# A nanobody against a bacterial OmpR/PhoB-type domain

A tryptophan, presenting its broad indole ring from a surface loop, is the most distinctive residue of the site examined here. It belongs to a bacterial OmpR/PhoB-type domain-containing protein, and the binder was a nanobody (VHH) of 118 residues. All structures and binding effects described here were computed, and none was measured.

Target sequence: MKRVNFVSLDFLTLQWFCNTLQTQHPQTQAAKELYDALEALYAGKSDSLMLELGEAIPEAASTSLVCGNLLIDSKSRRVIRDGAEIQLTPKEFDILYFLARNRGEVFTKEQIYQAVWAEEYYTADSNIMAFIRKLRKKIEPNPDAPEYILTIWGIGYKFNDKLRQSEI

Starting nanobody: QVQLQESGGGLVQAGGSLRLSCAASGTIFRNNEMGWYRQAPGKEREFVATIDSDGDTDYADSVKGRFTISRDNAKNTVYLQMNSLKPEDTAVYYCAVEQGTETNQMYWGQGTQVTVSS

Structure prediction before any mutation:
Amino acid sequence: MKRVNFVSLDFLTLQWFCNTLQTQHPQTQAAKELYDALEALYAGKSDSLMLELGEAIPEAASTSLVCGNLLIDSKSRRVIRDGAEIQLTPKEFDILYFLARNRGEVFTKEQIYQAVWAEEYYTADSNIMAFIRKLRKKIEPNPDAPEYILTIWGIGYKFNDKLRQSEI
Amino acid sequence: QVQLQESGGGLVQAGGSLRLSCAASGTIFRNNEMGWYRQAPGKEREFVATIDSDGDTDYADSVKGRFTISRDNAKNTVYLQMNSLKPEDTAVYYCAVEQGTETNQMYWGQGTQVTVSS
């Protein structure tokens, strides 16, 4: 059962909120929505406002990534290339998303392992070379000349940060 | 430019062994990945085994425990020891080298035939 408080705003308090937010507010989507909702109350276009705190510990950006012809949706854990969904195993998705979220940065096999497996060491399915090969077969237009997941020889792997330019 | 020369293919009875070799020449970077792939008639080319310059290896499930990949970095040569061969292993075996600087590129040999008779 959710606990709900009911607060009746008087017109002067509402006016104070609108004036304060108009001049000093964060540049976030939530702040813009709050301001618009209070203005609607003030203008008489609505009669009440429900405020609910969003997810308790929101991260800065849990969003879809568009990388060349790939759409990577972290919330639904879906990968789409050219309108067709690509089926990945959970670890394949986690590796892809980790690299794509940090595109342009080079990671060693050990760094990828630690980021994706966290403290689950000594598993039979921890071979990063094998996962990269399987990912490339699934997401690369030509796995023999990969353009999304790049090997940086002697160091590790990175997600290509120049894909948008190659679409032209 | 990279040139790859495979050797060691041939005809062998089921249960037998063969050792494939592949020497890479031309512009070979110190850090690379060498491997073996195979293609049976009417099938797509499939991964067999790979080994990087650090000696880390990977194998297809169908060959684990029977095949062993190794390399000699001084000679830029990769080997595939194939034991307990089965008729299903019959294919053209291709050597490959993956290397690059900004983008990855695979280079392929011409292949060597392996035929396992039952």
């Amino acid at each position: 059962m959710k606990r709900v408080n009911f607060v009746s705003l008087d017109f002067l308090t509402l006016q104070w909120f609108c004036n304060t937010l108009q001049t000093q507010h964060p540049q976030t989507q939530a702040a813009k929505e709050l301001y618009d909702a209070l203005e609607a109350l003030y203008a008489g276009k609505s009669d009440s406002l429900m405020l609910e705190l969003g997810e308790a510990i929101p991260e800065a950006a849990s969003t879809s990534l568009v990388c060349g012809n790939l759409l990577i949706d972290s919330k639904s854990r879906r990968v789409i290339r050219d309108g067709a969904e690509i089926q990945l195993t959970p670890k394949e998705f986690d590796i892809l998303y980790f690299l794509a979220r940090n595109r342009g940065e080079v990671f060693t096999k050990e760094q990828i392992y630690q980021a994706v497996w966290a403290e689950e060491y000594y598993t039979a399915d921890s071979n990063i070379m094998a996962f990269i090969r399987k990912l490339r077969k699934k997401i690369e237009p030509n796995p023999d000349a990969p353009e999304y997941i790049l090997t940086i020889w002697g160091i590790g792997y990175k997600f290509n940060d120049k894909l948008r330019q190659s679409e032209i | 430019q990279v040139q790859l020369q495979e050797s060691g293919g041939g005809l062998v009875q089921a249960g037998g062994s063969l050792r494939l070799s592949c020497a890479a020449s031309g512009t070979i970077f110190r850090n690379n990945e060498m491997g073996w792939y195979r293609q049976a008639p009417g099938k797509e080319r499939e991964f067999v085994a790979t080994i990087d310059s650090d000696g880390d290896t990977d194998y297809a499930d169908s060959v684990k425990g029977r095949f062993t990949i190794s390399r000699d970095n001084a000679k830029n040569t990769v080997y595939l020891q194939m034991n307990s061969l089965k008729p299903e292993d019959t294919a053209v075996y291709y050597c490959a080298v993956e290397q690059g600087t900004e983008t990855n590129q695979m280079y392929w040999g011409q292949g060597t035939q392996v035929t396992v008779s039952s």

Residues are numbered sequentially along each chain, without an antibody numbering scheme. In the starting model, the binder's CDR1 and CDR3 met that tryptophan, Trp153, while CDR2 faced the target's helical residues Lys109, Met129, Ala130 and Arg133. Each design added one mutation to the reference, meaning the best design up to that point.

## 1. Asparagine in place of Asp52

Asp52, in the binder's CDR2, formed a salt bridge with the target's Lys109 and rested against Met129. The asparagine form was predicted to grip the target about as tightly as the reference, which was retained.

Asn52 kept the Met129 contact without the salt bridge, suggesting that this charge was dispensable. Elsewhere, the binder's Trp108 gained a hydrogen bond to the target's Asp144, and its Asn104 lost one to the target's Thr151.

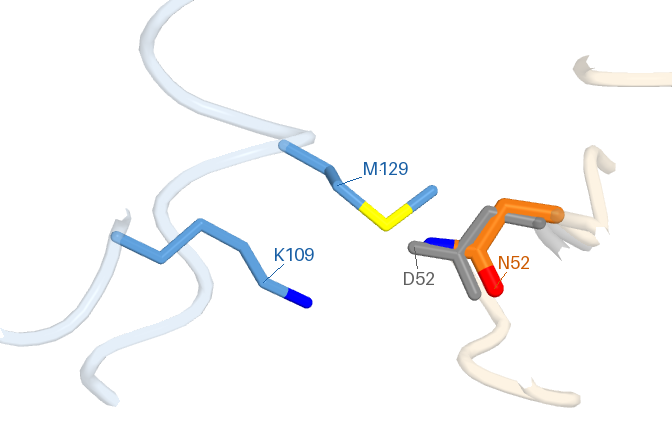
Asparagine in place of Asp52 beside the target's Lys109 and Met129, with the old side chain gray, the new one orange and target residues blue. Dashes in these pictures mark polar contacts in a single prediction; only those that persist from model to model count as bonds in the text.

## 2. Methionine in place of Thr101

Thr101, in CDR3, only grazed the target's Trp153. With methionine there, predicted affinity fell sharply, and the mutation was discarded.

The variant could not be placed reliably on the target. A longer side chain may have crowded the site, but the slight original contact does not explain so large a loss.

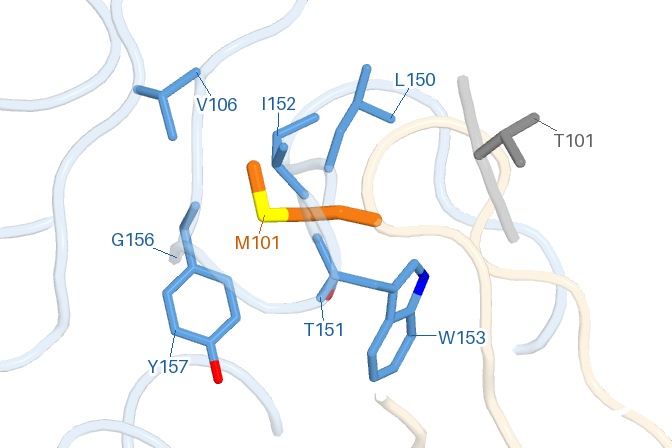
Methionine in place of Thr101, overlaid on the reference pose near the target's Leu150, Thr151, Ile152 and Trp153.

## 3. Tyrosine in place of Asp58

Asp58, in CDR2, lay against the target's Ala130 and formed a salt bridge with Arg133. The computed outcome for tyrosine, set against the reference, was a heavy loss.

No dependable binding arrangement emerged. Tyrosine removed the charge and added a bulky ring beside a helix, and either change could have been responsible.

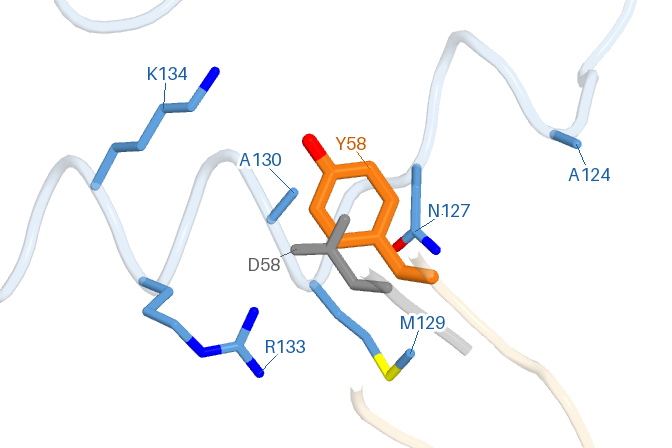
Tyrosine in place of Asp58, near the target's Asn127, Ala130 and Arg133.

## 4. Asparagine in place of Asp56

Asp56, also in CDR2, shared the target's Lys109 with Asp52 through a salt bridge of its own. The asparagine variant was predicted to bind less tightly than the reference and was set aside.

Its position on the target was uncertain. Because asparagine nearly preserves the shape of aspartate, the result suggested that charge mattered more here than at position 52.

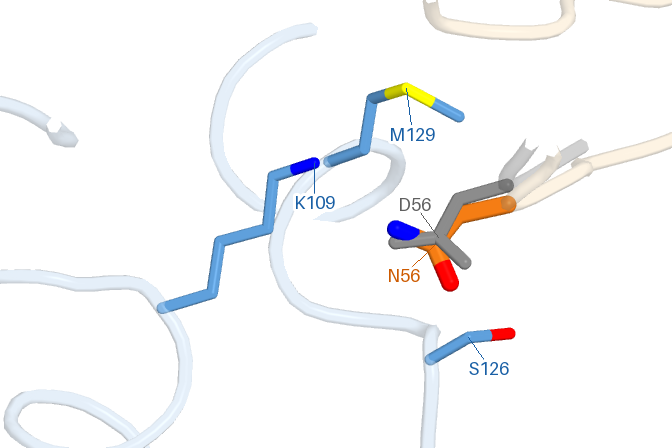
Asparagine in place of Asp56, near the target's Lys109, Ser126 and Met129.

## 5. Lysine in place of Met106

Met106, in CDR3, lay against Asp144 in a loop of the target. In the model, lysine seemed to favor complex formation, and this design became the reference.

Lys106 preserved the contact and added a salt bridge to Asp144, plausibly because it offered similar reach with a positive tip. The binder's Asn104 lost its hydrogen bond to the target's Thr151 and, in this reference, bonded to Trp153.

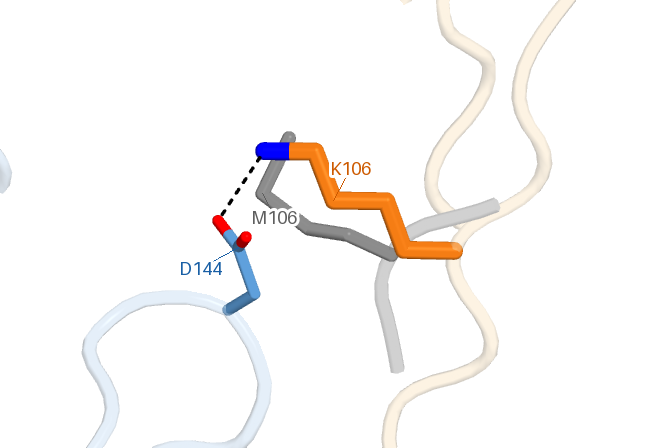
Lysine in place of Met106, beside the target's Asp144.

## 6. Valine in place of Glu98

Glu98, in CDR3, leaned on the target's Trp153. Introducing valine lowered predicted binding greatly, so glutamate stayed.

Val98 made only glancing contact with the target's Thr151 and Trp153. The nanobody shifted, and its Asn104 lost the hydrogen bond to Trp153. A short, branched side chain probably could not reach far enough to support the ring.

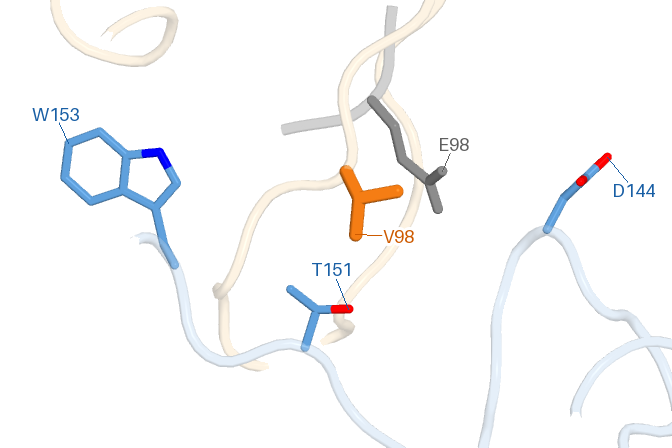
Valine in place of Glu98, near the target's Asp144, Thr151 and Trp153.

## 7. Proline in place of Gly100

Gly100, in CDR3, brushed the target's Trp153. The proline form was predicted to grip the target far less tightly than the reference and was dropped.

The modelling found no convincing placement. Proline adds bulk and restricts the backbone, and either could have disturbed a loop running so close to the indole.

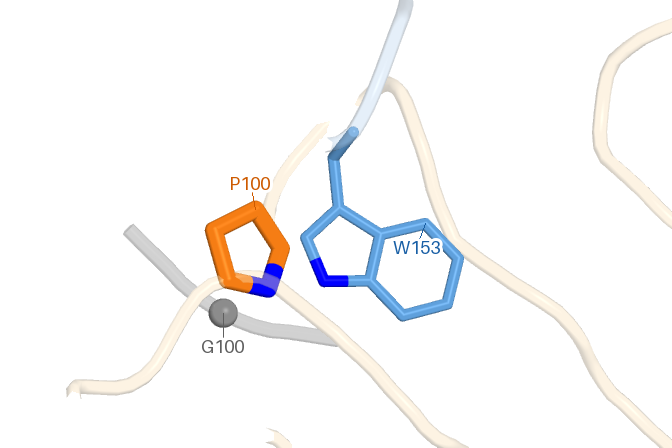
Proline in place of Gly100, beside the target's Trp153.

## 8. Glutamate in place of Asp56

The binder's Asp56 was paired by charge with the target's Lys109. When it was lengthened to glutamate, computed affinity held steady, and the reference stood.

Glu56 kept the salt bridge and also lay against the lysine. Together with the asparagine design, this suggested that the position needed an acid but allowed some freedom in length.

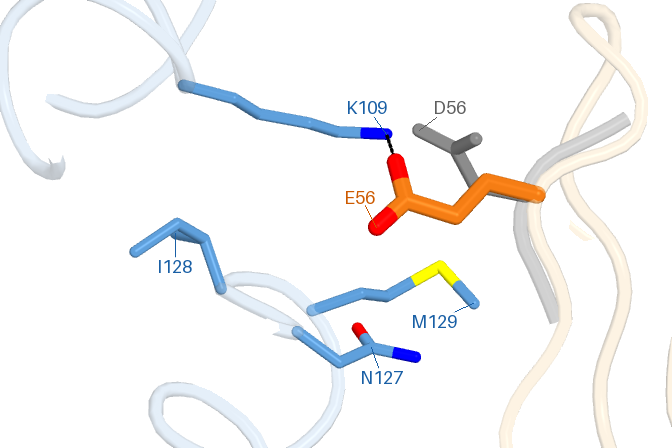
Glutamate in place of Asp56, near the target's Lys109, Asn127 and Met129.

## 9. Alanine in place of Gly100

Here Gly100, at the edge of the target's Trp153, received a methyl group. The predicted outcome against the reference was a loss, and glycine was kept.

Ala100 made fuller contact with Trp153, and the binder's Lys106 gained a hydrogen bond between its backbone and that of the target's Asp144. These added contacts do not explain the loss. The loop may have needed a backbone conformation that glycine adopts more easily.

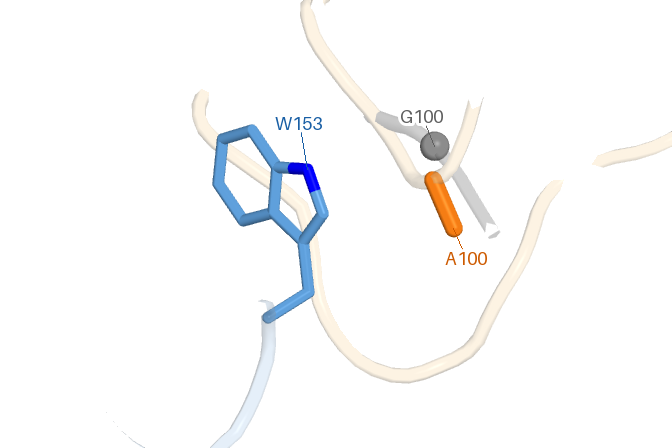
Alanine in place of Gly100, beside the target's Trp153.

## 10. Leucine in place of Asn104

Asn104, in CDR3, touched the target's Pro146 and Trp153 and hydrogen-bonded to the latter. The leucine variant was predicted to bind far more weakly than the reference and went no further.

No trustworthy model of the complex was obtained. Leucine is roughly the size of asparagine, but its side chain cannot form hydrogen bonds, which this position probably required.

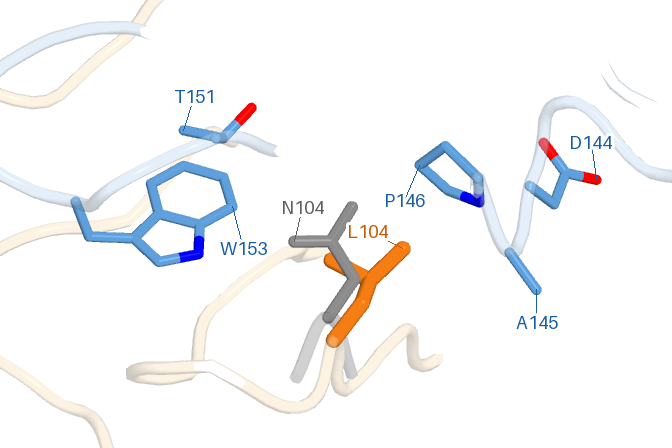
Leucine in place of Asn104, near the target's Pro146, Thr151 and Trp153.

## 11. Glutamine in place of Asn31

Asn31, in CDR1, rested on the target's Trp153 and Gly154. Glutamine appeared to leave modelled complex formation unaffected and was not adopted.

Gln31 touched the same residues, so the longer amide apparently found room but nothing new to engage.

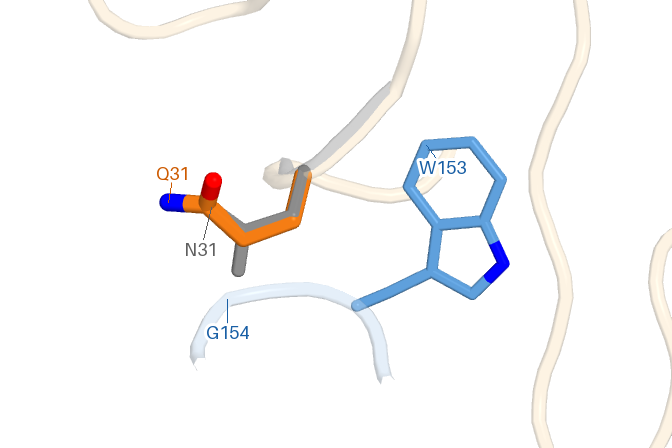
Glutamine in place of Asn31, beside the target's Trp153 and Gly154.

## 12. Isoleucine in place of Gly100

Gly100, still only skimming the target's Trp153, was exchanged for a branched hydrophobic residue. Introducing isoleucine lowered predicted binding steeply, and the reference was unchanged.

The binding geometry could not be established. Alanine had cost less than proline or isoleucine, consistent with a tight turn or narrow space that suited glycine best.

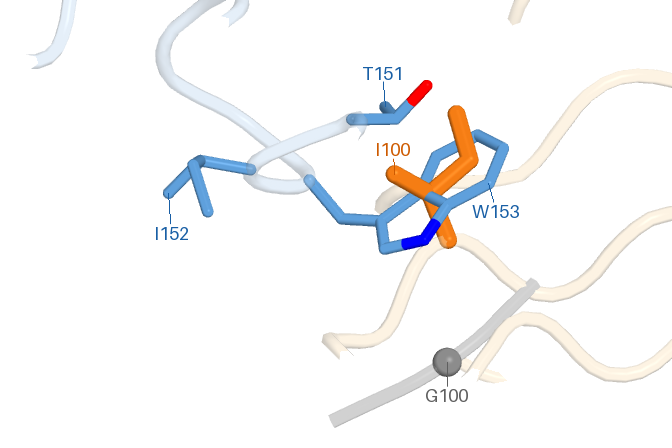
Isoleucine in place of Gly100, overlaid on the reference pose near the target's Thr151, Ile152 and Trp153.

## 13. Tyrosine in place of Asp52

Asp52 of CDR2 contacted the target's Met129 and paired with Lys109. The tyrosine form was expected from the computation to grip the target far less tightly, and it was not kept.

Its placement remained unresolved. Since neutral asparagine had been tolerated, the ring's bulk was a likelier cause than the missing charge.

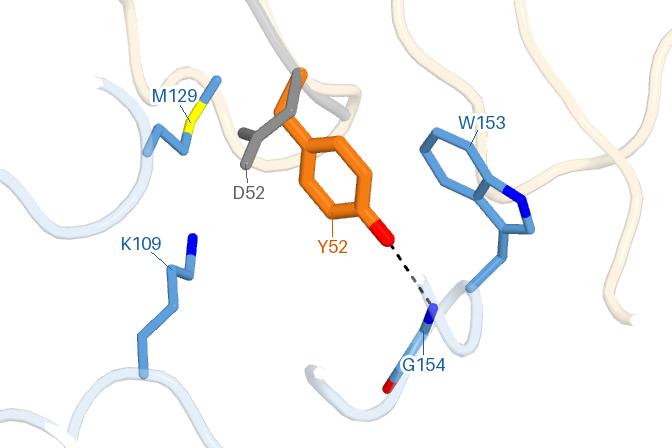
Tyrosine in place of Asp52, near the target's Lys109, Met129, Trp153 and Gly154.

## 14. Methionine in place of Glu98

Glu98 of CDR3 lay against the target's Trp153 without a salt bridge of its own. With methionine in its place, predicted affinity rose, and this design became the reference, carrying both Met98 and Lys106.

Met98 reached the target's Pro146 as well as Trp153. A long, flexible, nonpolar chain probably suited these rings better than a carboxylate, while keeping the reach that valine lacked. The binder's Asn104 also rearranged, giving up its hydrogen bond to Trp153, bonding to the target's Arg136 and the backbone of Thr151, and touching Leu150.

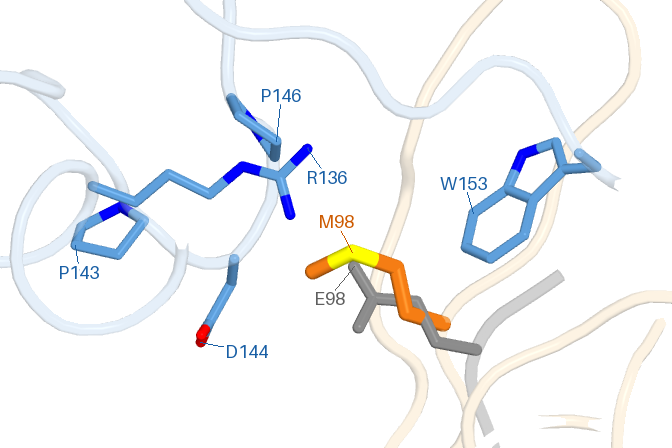
Methionine in place of Glu98, near the target's Arg136, Pro146 and Trp153.

## 15. Aspartate in place of Asn104

The binder's Asn104 now hydrogen-bonded to the target's Arg136 and Thr151 backbone, and lay against Pro146, Leu150 and Thr151. The computed outcome for aspartate was a large loss against the reference, so asparagine remained.

Asp104 formed a salt bridge with Arg136 and a hydrogen bond to Trp153, but left Leu150 and Thr151. The target's Asp144 also lost its backbone bond to the binder's Lys106 and its contacts with Trp108. Like leucine, aspartate has no side-chain hydrogen-bond donor, and the new charge pair apparently could not replace the amide's network.

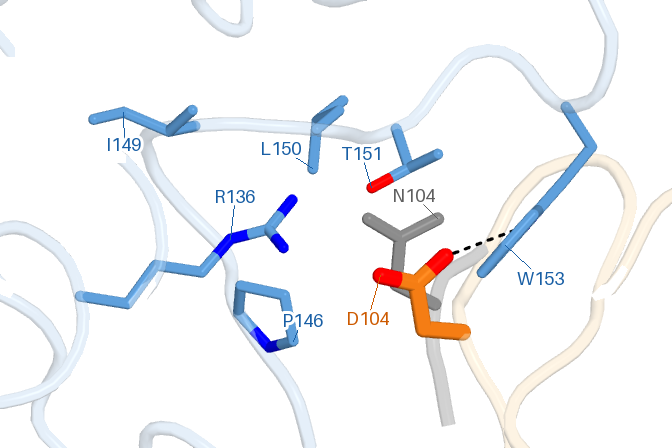
Aspartate in place of Asn104, near the target's Arg136, Pro146, Leu150, Thr151 and Trp153.

## 16. Valine in place of Lys106

Lys106 of CDR3 engaged the target's Asp144 through packing, a salt bridge and a backbone hydrogen bond. The valine variant was predicted to bind far less tightly than the reference and was discarded.

Val106 retained the packing and backbone bond but lacked the salt bridge. Valine is also shorter and branches next to the backbone, so charge could not be singled out as the cause.

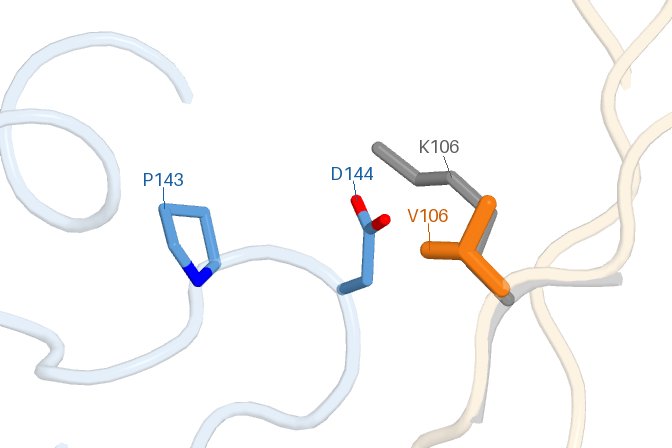
Valine in place of Lys106, beside the target's Pro143 and Asp144.

## 17. Methionine in place of Lys106

This mutation returned Lys106, the partner of the target's Asp144, to its original identity. Methionine seemed to leave predicted complex formation about the same, and the reference kept lysine.

Met106 made the same kinds of contact as valine and likewise had no salt bridge. Valine's loss therefore probably reflected its shape. Lysine's earlier advantage was no longer evident with Met98 present.

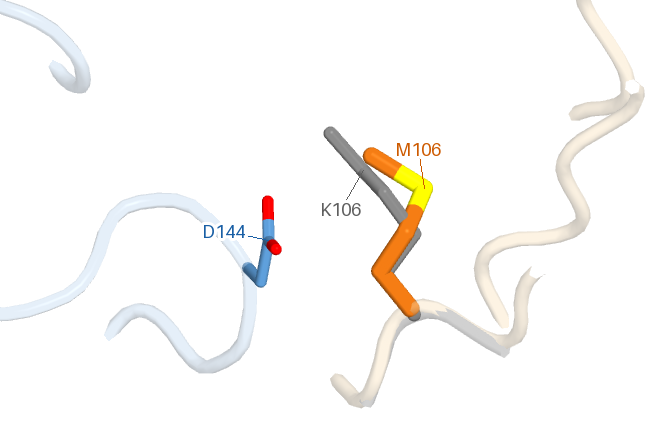
Methionine in place of Lys106, beside the target's Asp144.

## 18. Glutamate in place of Asp52

The binder's Asp52 still paired with the target's Lys109 and touched Met129. Introducing glutamate left predicted binding intact, and the reference stood.

Glu52 preserved both interactions, although the binder's Asn31 lost contact with the target's Gly154, and its Glu33 with Met129. The position apparently accepted modest polar side chains, charged or neutral.

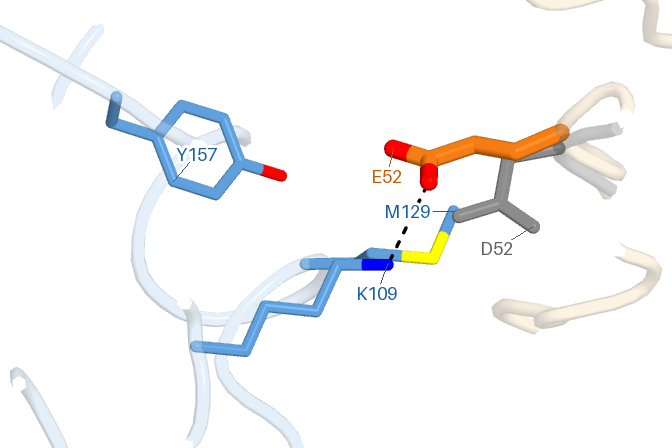
Glutamate in place of Asp52, near the target's Lys109, Met129 and Tyr157.

## What the predictions favor

The best design overall was design 14, with methionine in place of Glu98 and lysine in place of Met106. It was predicted to bind far better than the starting nanobody, although confidence in its modelled interface was only moderate.

Final nanobody: QVQLQESGGGLVQAGGSLRLSCAASGTIFRNNEMGWYRQAPGKEREFVATIDSDGDTDYADSVKGRFTISRDNAKNTVYLQMNSLKPEDTAVYYCAVMQGTETNQKYWGQGTQVTVSS

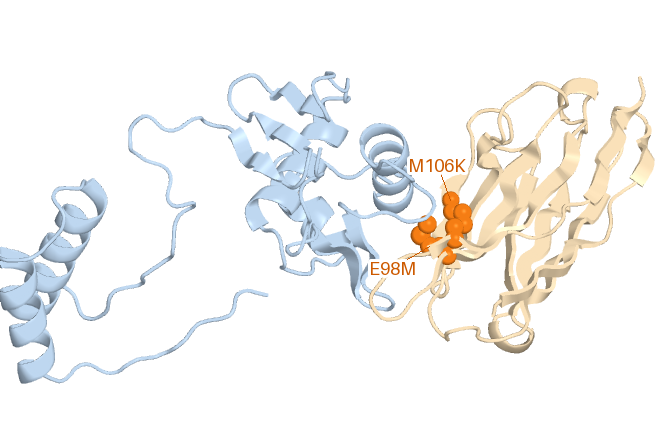
The whole final complex, with the target pale blue, the binder pale orange and the side chains that differ from the start as orange spheres.

Around the target's Trp153 and Pro146, the predictions favored a long, nonpolar side chain at binder position 98, with glycine kept at 100 and threonine at 101. Position 104 did best with asparagine, whose amide linked the target's Arg136 and Thr151 backbone. Facing the target's Asp144, position 106 needed a long, unbranched residue, and lysine's advantage over methionine depended on context.

On the helical side, the predictions favored an acid at binder position 56 for the target's Lys109 and aspartate at 58 for Arg133, though only tyrosine was tried against the latter. Binder positions 52 and 31 tolerated conservative polar changes. The choices to avoid were tyrosine at 52 or 58, valine at 98 or 106, leucine or aspartate at 104, and added bulk at 100 or 101.